# Substitutions in an antibody Fv against a Paracoccus DUF4258 protein

Target, a DUF4258 domain-containing protein from Paracoccus: MKIVFDQDRPIVDAAEIAALLELDVSGFQDLMHSGKIRSIVERGEGEDEGKVRLTFQSPQWRVRLTCAPDGEVLTVTRAACSFP

Starting Fv: VH: DVQLQESGPSLVKPSQTLSLTCSVTGDSRRIYLASWIRKFPGNRLEYMGFVFYRESSYYNPSLKSRISITRDTSKNQYYLDLNSVTTEDTATYYCANLPLDYWGQGTLVTVSA VL: DIVLTQSPATLSVTPGNSVSLSCRASQSVEHDLHWYQQKSHESPRLLIKYFSELVSGIPSRFSGSGSGTDFTLSINSVETEDFGMYFCQQGYILLSTFGGGTKLEIK

Modelled complex:
């Protein structure tokens, strides 16, 4: 999985992110448009300089991708946002 | 409900490719992250890797040069290919989703000359 | 690369006594730590999900606790059917990993 940067703005494949959130693409797009998925871009400092972390927060899952300066995804974390 | 079942050969010769199929029945759309796990003799478990959207995949580094996990959503199937097997690959192979809510029954594969 | 270290490797117990099994993660796995039981020739059986949630149908003598990097599976009043292997598994950092296991055996 690789992230492409356009003028320092990360471009992600919506279908890949949707799958990690356990949504089909239309469900992902609907939640994005209604503001129920929050996306955050964080840039690394110090020892992590040049790395970028993308966070997608849905009602069910929080997915984080940490990528190298060239856009290679180094790690993916997925945390459940709620438990029964 | 969702059910998973492994199929494939029970005996493979060294240096060959081990190929297994996981068939998903029931609500197959609930399987977003499709994974393979194996249990060695001696009862250690190893997570082998997963495939998600199309052919995007993550593999255990110890297997990265030899493993391929793919799927065909039109058939509700996903596959494990493990190249260049040795006797060390003798194990019971399971298919499962991640977060491991659904498991297949497991299939024993023996690698022997 | 997450390493899950289970201890002890083997735990011998007389039925009726209580035990605790440890799982330590090399870095935080948040809440995504799960416990499985595996008896000979069987598929793994999920006991505890999300470190402390007892799975439906699992006896209440099983419980889980912990946080972040240190987790415990407790079995109150061990019964003869409880003997076997116990594994922890993390699903927070993809790829998932398993601990090396604890063998629970009769003393």
């Amino acid at each position: 999985m690789k992230i492409v940067f356009d003028q320092d703005r990360p471009i992600v494949d919506a279908a890949e992110i949707a799958a990690l959130l356990e949504l089909d693409v239309s469900g992902f797009q609907d939640l994005m448009h209604s503001g129920k998925i929050r996306s955050i871009v964080e840039r690394g400092e110090g020892e992590d300089e040049g790395k970028v972390r993308l966070t997608f927060q849905s009602p069910q899952w929080r997915v984080r991708l940490t990528c190298a300066p060239d856009g290679e995804v180094l790690t993916v974390t997925r945390a459940a946002c709620s438990f029964p | 409900d969702v059910q998973l079942q492994e199929s494939g050969p029970s005996l493979v010769k060294p240096s060959q490719t081990l190929s297994l199929t996981c068939s998903v029945t029931g609500d197959s759309r609930r399987i977003y992250l499709a994974s393979w796990i194996r249990k060695f003799p001696g009862n250690r478990l190893e997570y082998m890797g997963f495939v998600f959207y199309r052919e995007s995949s993550y593999y255990n580094p110890s297997l990265k040069s030899r493993i391929s996990i793919t799927r065909d959503t039109s058939k509700n199937q996903y596959y494990l290919d493990l190249n260049s097997v040795t006797t060390e690959d003798t194990a019971t192979y399971y298919c499962a989703n991640l977060p491991l809510d659904y498991w297949g029954q497991g299939t024993l594969v023996t690698v022997s000359a | 690369d997450i390493v899950l270290t289970q201890s002890p490797a083997t735990l011998s117990v007389t039925p009726g006594n209580s035990v605790s099994l440890s799982c330590r993660a090399s870095q935080s796995v948040e809440h995504d730590l799960h416990w499985y039981q595996q008896k000979s020739h069987e598929s793994p059986r999920l006991l505890i999900k999300y470190f402390s949630e007892l799975v439906s149908g699992i006896p209440s003598r099983f419980s889980g606790s912990g946080s972040g990097t240190d987790f415990t599976l407790s079995i109150n009043s061990v019964e003869t059917e409880d003997f076997g292997m116990y594994f922890c598994q993390q699903g927070y950092i993809l790829l998932s990993t398993f601990g090396g296991g604890t063998k629970l055996e009769i003393k």

Binder residues are marked HC (heavy chain) or LC (light chain), unmarked residues are the target's, and numbering is sequential along each chain. The site spans a helix bearing E16, A19 and L20, the adjoining loop at E22, and strands bearing W61, R62 and T75 to A80. Initially, the HC mainly covers the helix and loop, and the LC the strands. All structures, and all gains, losses and neutral effects, are computational estimates rather than measurements.

## HC S56I and HC P99Q

HC S56 hydrogen-bonds to E16, while HC P99 grazes E22, W61 and R78. What these substitutions do to predicted binding is weaken it greatly against the start. No reliable complex emerges. Isoleucine cannot keep the side-chain hydrogen bond, which may contribute.

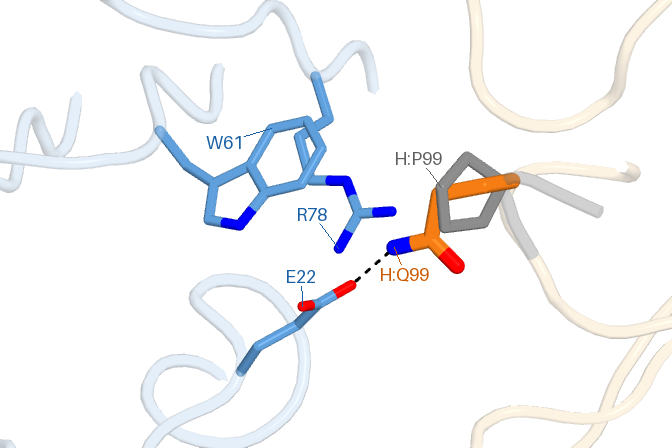
HC P99Q beside E22, W61 and R78, with the old side chain gray, the new one orange and target residues blue. These views use one predicted model apiece and draw its polar contacts as dashes; the discussion ignores those that don't recur across predictions.

## HC Y32K, HC P99N and LC H31K

HC Y32 lies against E22 and L23 and hydrogen-bonds to the E22 backbone, HC P99 makes only light contact, and LC H31 rests on F83. This variant is expected to lose much of its affinity. Its placement is uncertain, but trading two rings for flexible lysines plausibly costs packing.

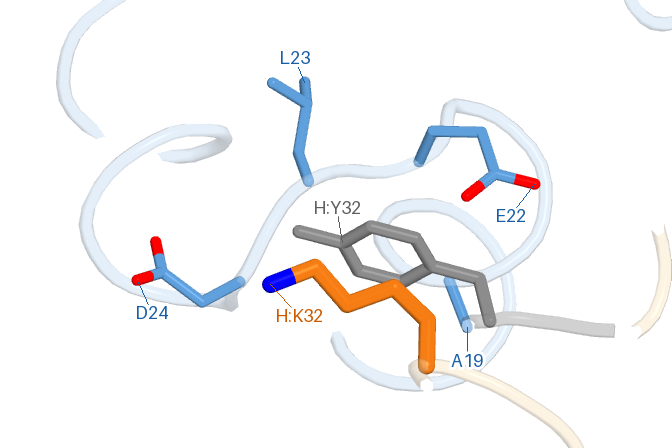
HC Y32K with A19, E22, L23 and D24.

## HC R29K and HC P99N

HC R29 forms a salt bridge with D24, and HC P99 sits loosely by E22, W61 and R78. Per the model, binding moves downward from the start. HC N99 hydrogen-bonds to E22 and R78 and meets W61, but HC K29 holds no lasting contact. Losing the bridge, plus hydrogen bonds from HC Y32 and HC L98, may outweigh the gains.

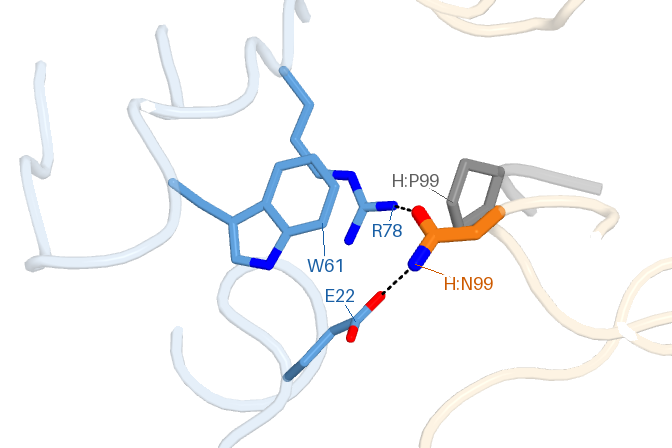
HC P99N with E22, W61 and R78.

## HC Y32K, HC Y58L and LC E30Y

HC Y32 engages E22 and L23, HC Y58 covers V76, and LC E30 pairs with R62. What the substitutions do to modelled binding is weaken it. HC L58 still covers V76, but HC K32 disengages and LC Y30 only brushes R62. A new salt bridge from HC K64 to E72 apparently cannot compensate.

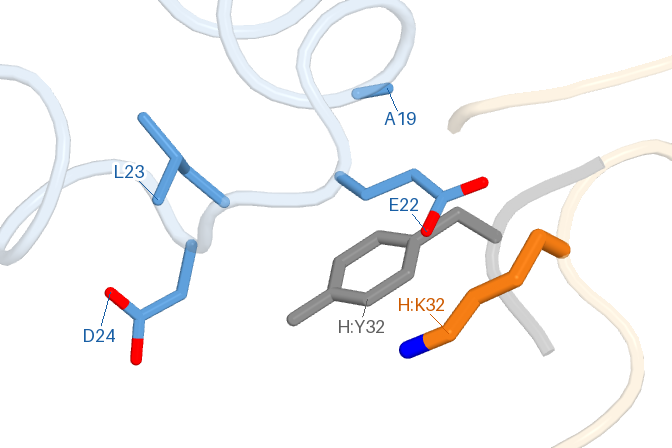
HC Y32K near A19, E22, L23 and D24.

## HC Y58L and LC I93Y

HC Y58 lies against V76, while LC I93 scarcely reaches V76 and T77. The variant is predicted to gain affinity, and it replaces the start as the current lead. LC Y93 lies across T75 and T77, HC L58 makes only glancing contacts, and HC F52 picks up M1 and V76. Broader coverage of the strand probably offsets the hydrogen bonds lost to E16 and R78.

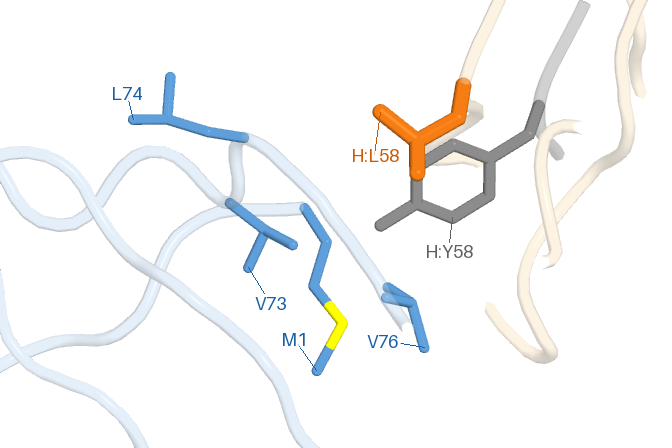
HC Y58L with M1, V73, L74 and V76.

## HC R29S and HC P99N

In the current lead, HC R29 has no stable partner and HC P99 grazes E22 and R78. Computed binding moves sharply downward. HC N99 again hydrogen-bonds to both, HC S29 stays unengaged, and HC S56 loses a hydrogen bond to the M1 backbone. These contacts do not explain so large a drop.

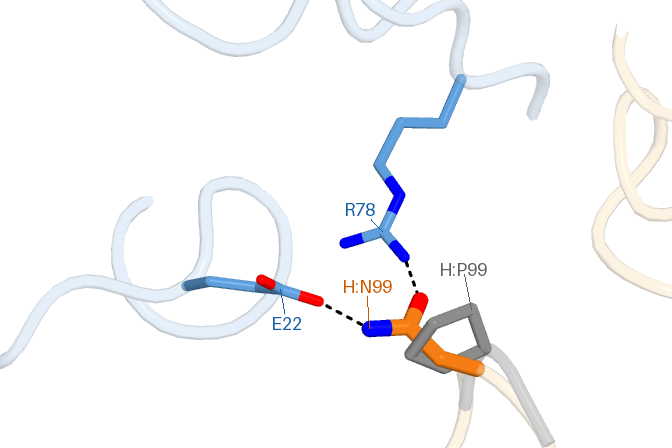
HC P99N with E22 and R78.

## LC D32Y and LC Y50L

LC D32 skims R78 and A79, and LC Y50 rests against W61. What this pair does to predicted binding is weaken it severely. The model cannot place the variant reliably. Tyrosine may crowd the strand, while leucine may be a poor replacement for a ring beside W61.

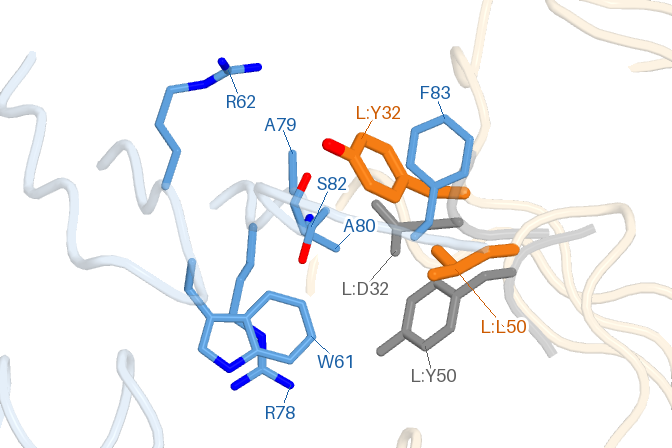
LC D32Y and LC Y50L, overlaid on the earlier design's pose, near W61, R78, A79 and A80.

## HC Y32F, HC S57K and HC L98R

HC Y32 contacts A19, E22 and L23 and hydrogen-bonds to the E22 backbone. HC S57 brushes M1, and HC L98 brushes E22 and R78. The variant is expected to lose substantial affinity. No dependable complex results, leaving the missing hydroxyl and a positive charge near R78 as possible causes.

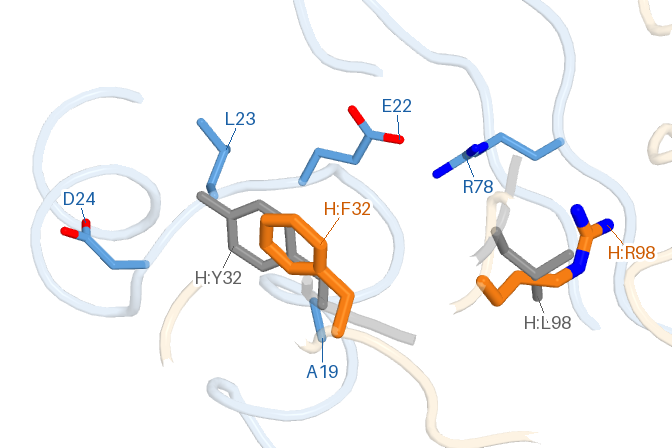
HC Y32F and HC L98R with A19, E22, L23 and R78.

## HC R54F and LC D32Q

HC R54 forms a salt bridge with D13 and contacts E16, while LC D32 skims R78 and A79. Per the model, binding moves downward from the current lead. HC F54 lies on D13, A15 and E16, and LC Q32 meets A79 and hydrogen-bonds to the A80 backbone. A nonpolar ring between two acidic residues may cost more than that bond returns.

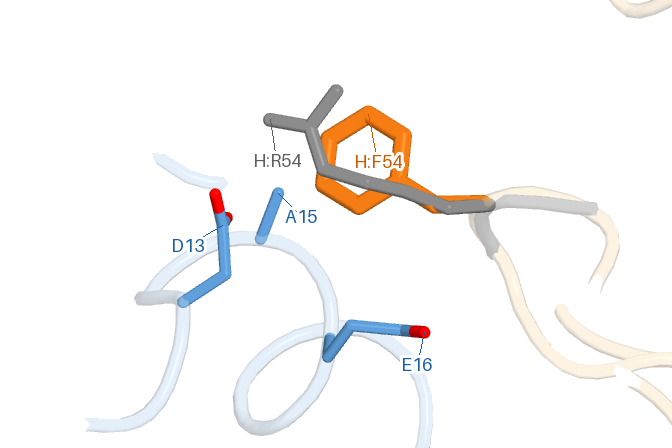
HC R54F with D13, A15 and E16.

## HC F52Y and HC S56R

HC F52 sits among M1, L20 and V76, and HC S56 hydrogen-bonds to the M1 backbone. The predicted effect on binding is to weaken it. Both new residues engage E16, HC Y52 by a hydrogen bond and HC R56 by a salt bridge. These polar contacts seem a poor exchange for the lost V76 packing and M1 bond.

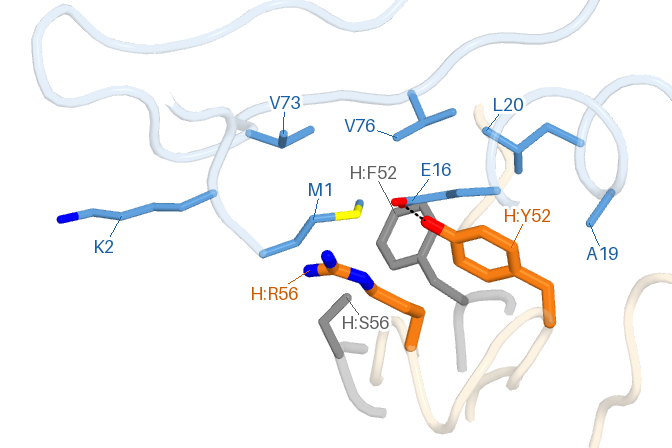
HC F52Y and HC S56R with M1, E16, L20 and V76.

## HC L33I, HC P99N and LC D32E

HC L33 touches L20, HC P99 grazes E22 and R78, and LC D32 skims R78 and A79. The variant is predicted to gain affinity and becomes the current lead. HC I33 covers both A19 and L20, and HC N99 hydrogen-bonds to E22 and R78 while meeting W61. LC E32, one carbon longer than aspartate, reaches A79 and hydrogen-bonds to the A80 backbone. Similar polar contacts appear in earlier designs that fare worse, so the benefit likely depends on the combination.

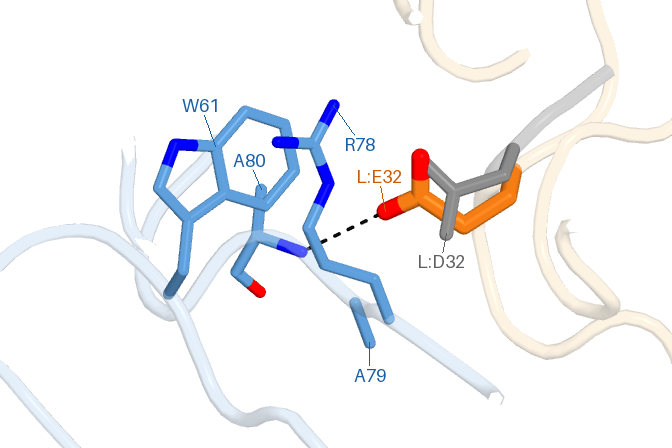
LC D32E with W61, R78, A79 and A80.

## LC E30Y, LC E53Q and LC G91S

LC E30 pairs with R62, LC E53 rests on P84, and LC G91 lightly touches R78. Modelled binding moves downward. LC Y30 finds no lasting partner, LC Q53 only brushes F83 and P84, and LC S91 adds no contact. The likely cost is a salt bridge and some packing surrendered without replacement.

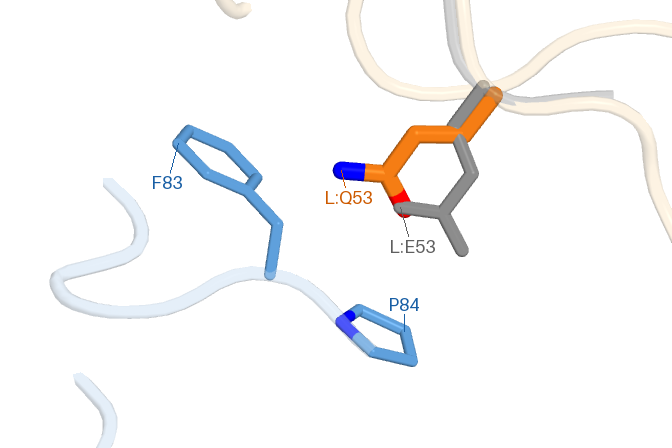
LC E53Q with F83 and P84.

## HC I33R, HC L98E and LC H31Y

HC I33 covers A19 and L20, HC L98 lies against R78, and LC H31 meets F83. What these substitutions do to computed binding is weaken it greatly. No trustworthy arrangement is found. Burying arginine against the nonpolar helix face is a plausible cause, though the other changes may share responsibility.

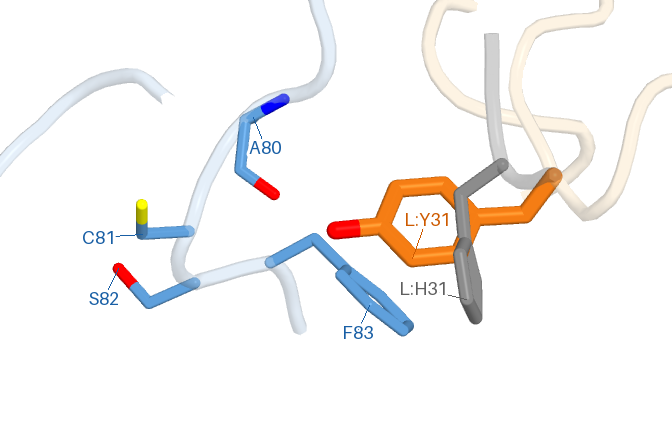
LC H31Y, overlaid on the earlier design's pose, near A80, C81, S82 and F83.

## HC R54S and LC L95I

HC R54 bridges to D13 and contacts E16, while LC L95 has no stable target partner. The variant is expected to gain affinity and becomes the current lead. HC S54 hydrogen-bonds to E16, and LC I95 remains unengaged. HC S57 gains a backbone hydrogen bond with M1, HC L58 meets V76, and HC K64 pairs with E72, although HC Y32 loses its packing. The smaller serine may let its loop settle more favorably against the target.

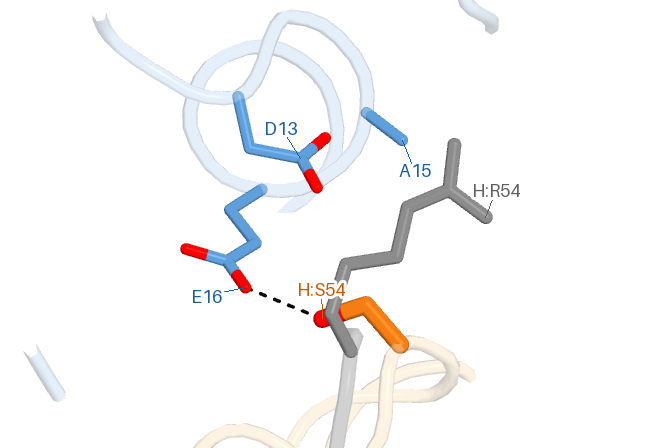
HC R54S with D13, A15 and E16.

## HC S57T and LC H31K

HC S57 bonds backbone to backbone with M1, and LC H31 rests on F83. Per the model, binding moves neither appreciably up nor down, and the current lead stays. HC T57 keeps the backbone bond, while LC K31 only grazes F83, suggesting that close packing there matters little.

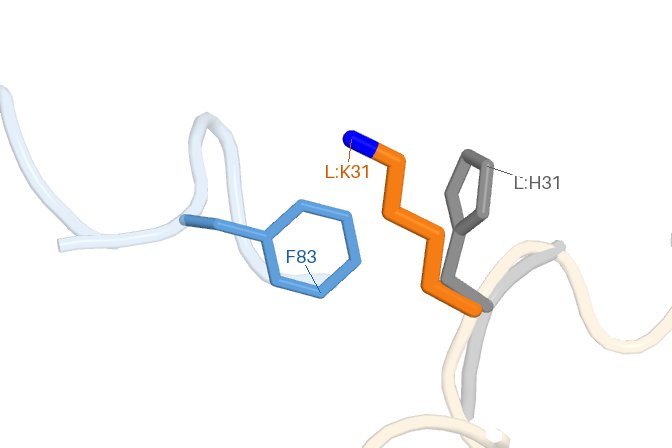
LC H31K with F83.

## HC S57A, HC N99D and LC E30Y

HC S57 bonds with M1, HC N99 with E22 and R78, and LC E30 pairs with R62. What the substitutions do to predicted binding is leave it about as is, and they are not kept. HC A57 retains the backbone bond. HC D99 forms a salt bridge with R78, which may balance both its repulsion from E22 and the lost R62 bridge.

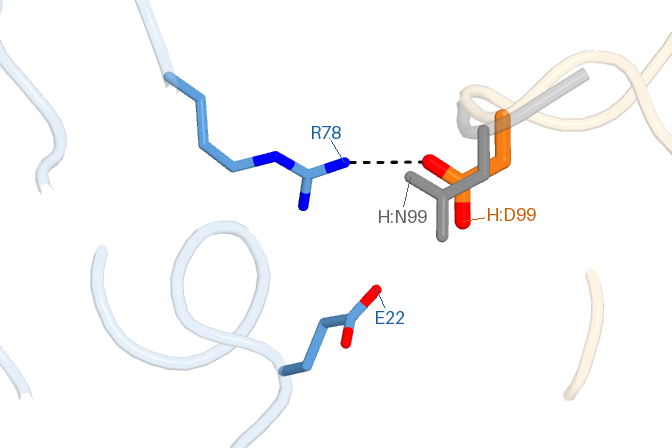
HC N99D with E22 and R78.

## HC Y32L and HC S57L

HC Y32 now only brushes A19, and HC S57 holds the M1 backbone. The variant is predicted to lose affinity. HC L32 meets E22 and HC Y53 gains helix contacts, but HC L57 leaves M1 and the bridge from HC K64 to E72 disappears. Since threonine and alanine preserve the M1 bond, leucine's greater bulk may displace the loop.

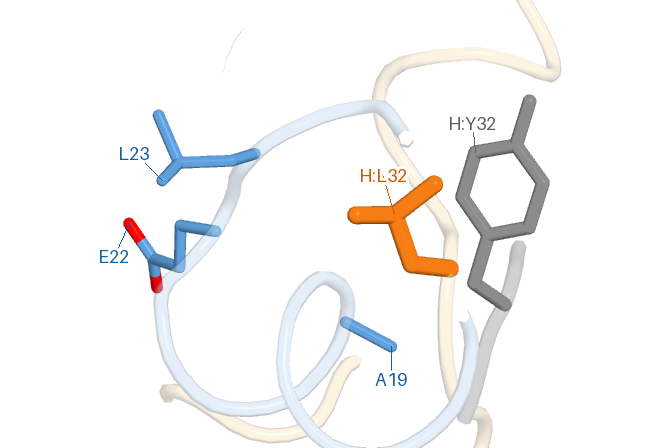
HC Y32L with A19, E22 and L23.

## The resulting design

The best design carries HC L33I, HC R54S, HC Y58L, HC P99N, LC D32E, LC I93Y and LC L95I. Its predicted binding is far better than that of the start, and its interface is modelled with confidence.

Final Fv: VH: DVQLQESGPSLVKPSQTLSLTCSVTGDSRRIYIASWIRKFPGNRLEYMGFVFYSESSLYNPSLKSRISITRDTSKNQYYLDLNSVTTEDTATYYCANLNLDYWGQGTLVTVSA VL: DIVLTQSPATLSVTPGNSVSLSCRASQSVEHELHWYQQKSHESPRLLIKYFSELVSGIPSRFSGSGSGTDFTLSINSVETEDFGMYFCQQGYYLISTFGGGTKLEIK

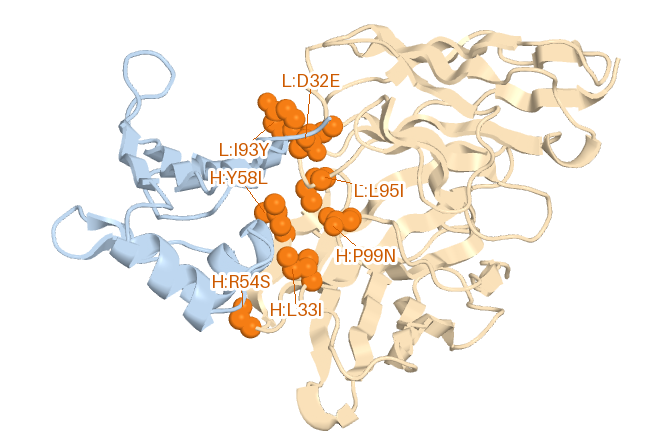
The whole final complex, with the target pale blue, the binder pale orange and side chains that differ from the start as orange spheres.

## What the target wants from a binder

Because every design changes several residues, individual preferences are inferences. On the helix, the predictions favor nonpolar HC I33 and HC F52 over A19 and L20, with small hydroxyl side chains, HC S54 and HC S56, bonding to E16. Nearby, they favor a compact residue at HC 57 for the M1 backbone bond, HC L58 against V73 and V76, and positive HC K64 opposite E72.

Along the strands, the favored design lays aromatic LC Y50, LC Y92 and LC Y93 across the surface, while LC Y92 and LC L94 make backbone hydrogen bonds with R78 and V76. LC E32 has the length to reach A80, and the neutral amide of HC N99 suits the oppositely charged E22 and R78. LC E30 supplies a salt bridge to R62, though its loss appears possible to offset.

The predictions disfavor designs that put charge at HC 33 or HC 98, bulk at HC 56, HC 57 or LC 32, phenylalanine at HC 54 or tyrosine at HC 52. Designs replacing HC R29 or HC Y32 also fare consistently worse, so a residue with little visible contact is not necessarily free to change.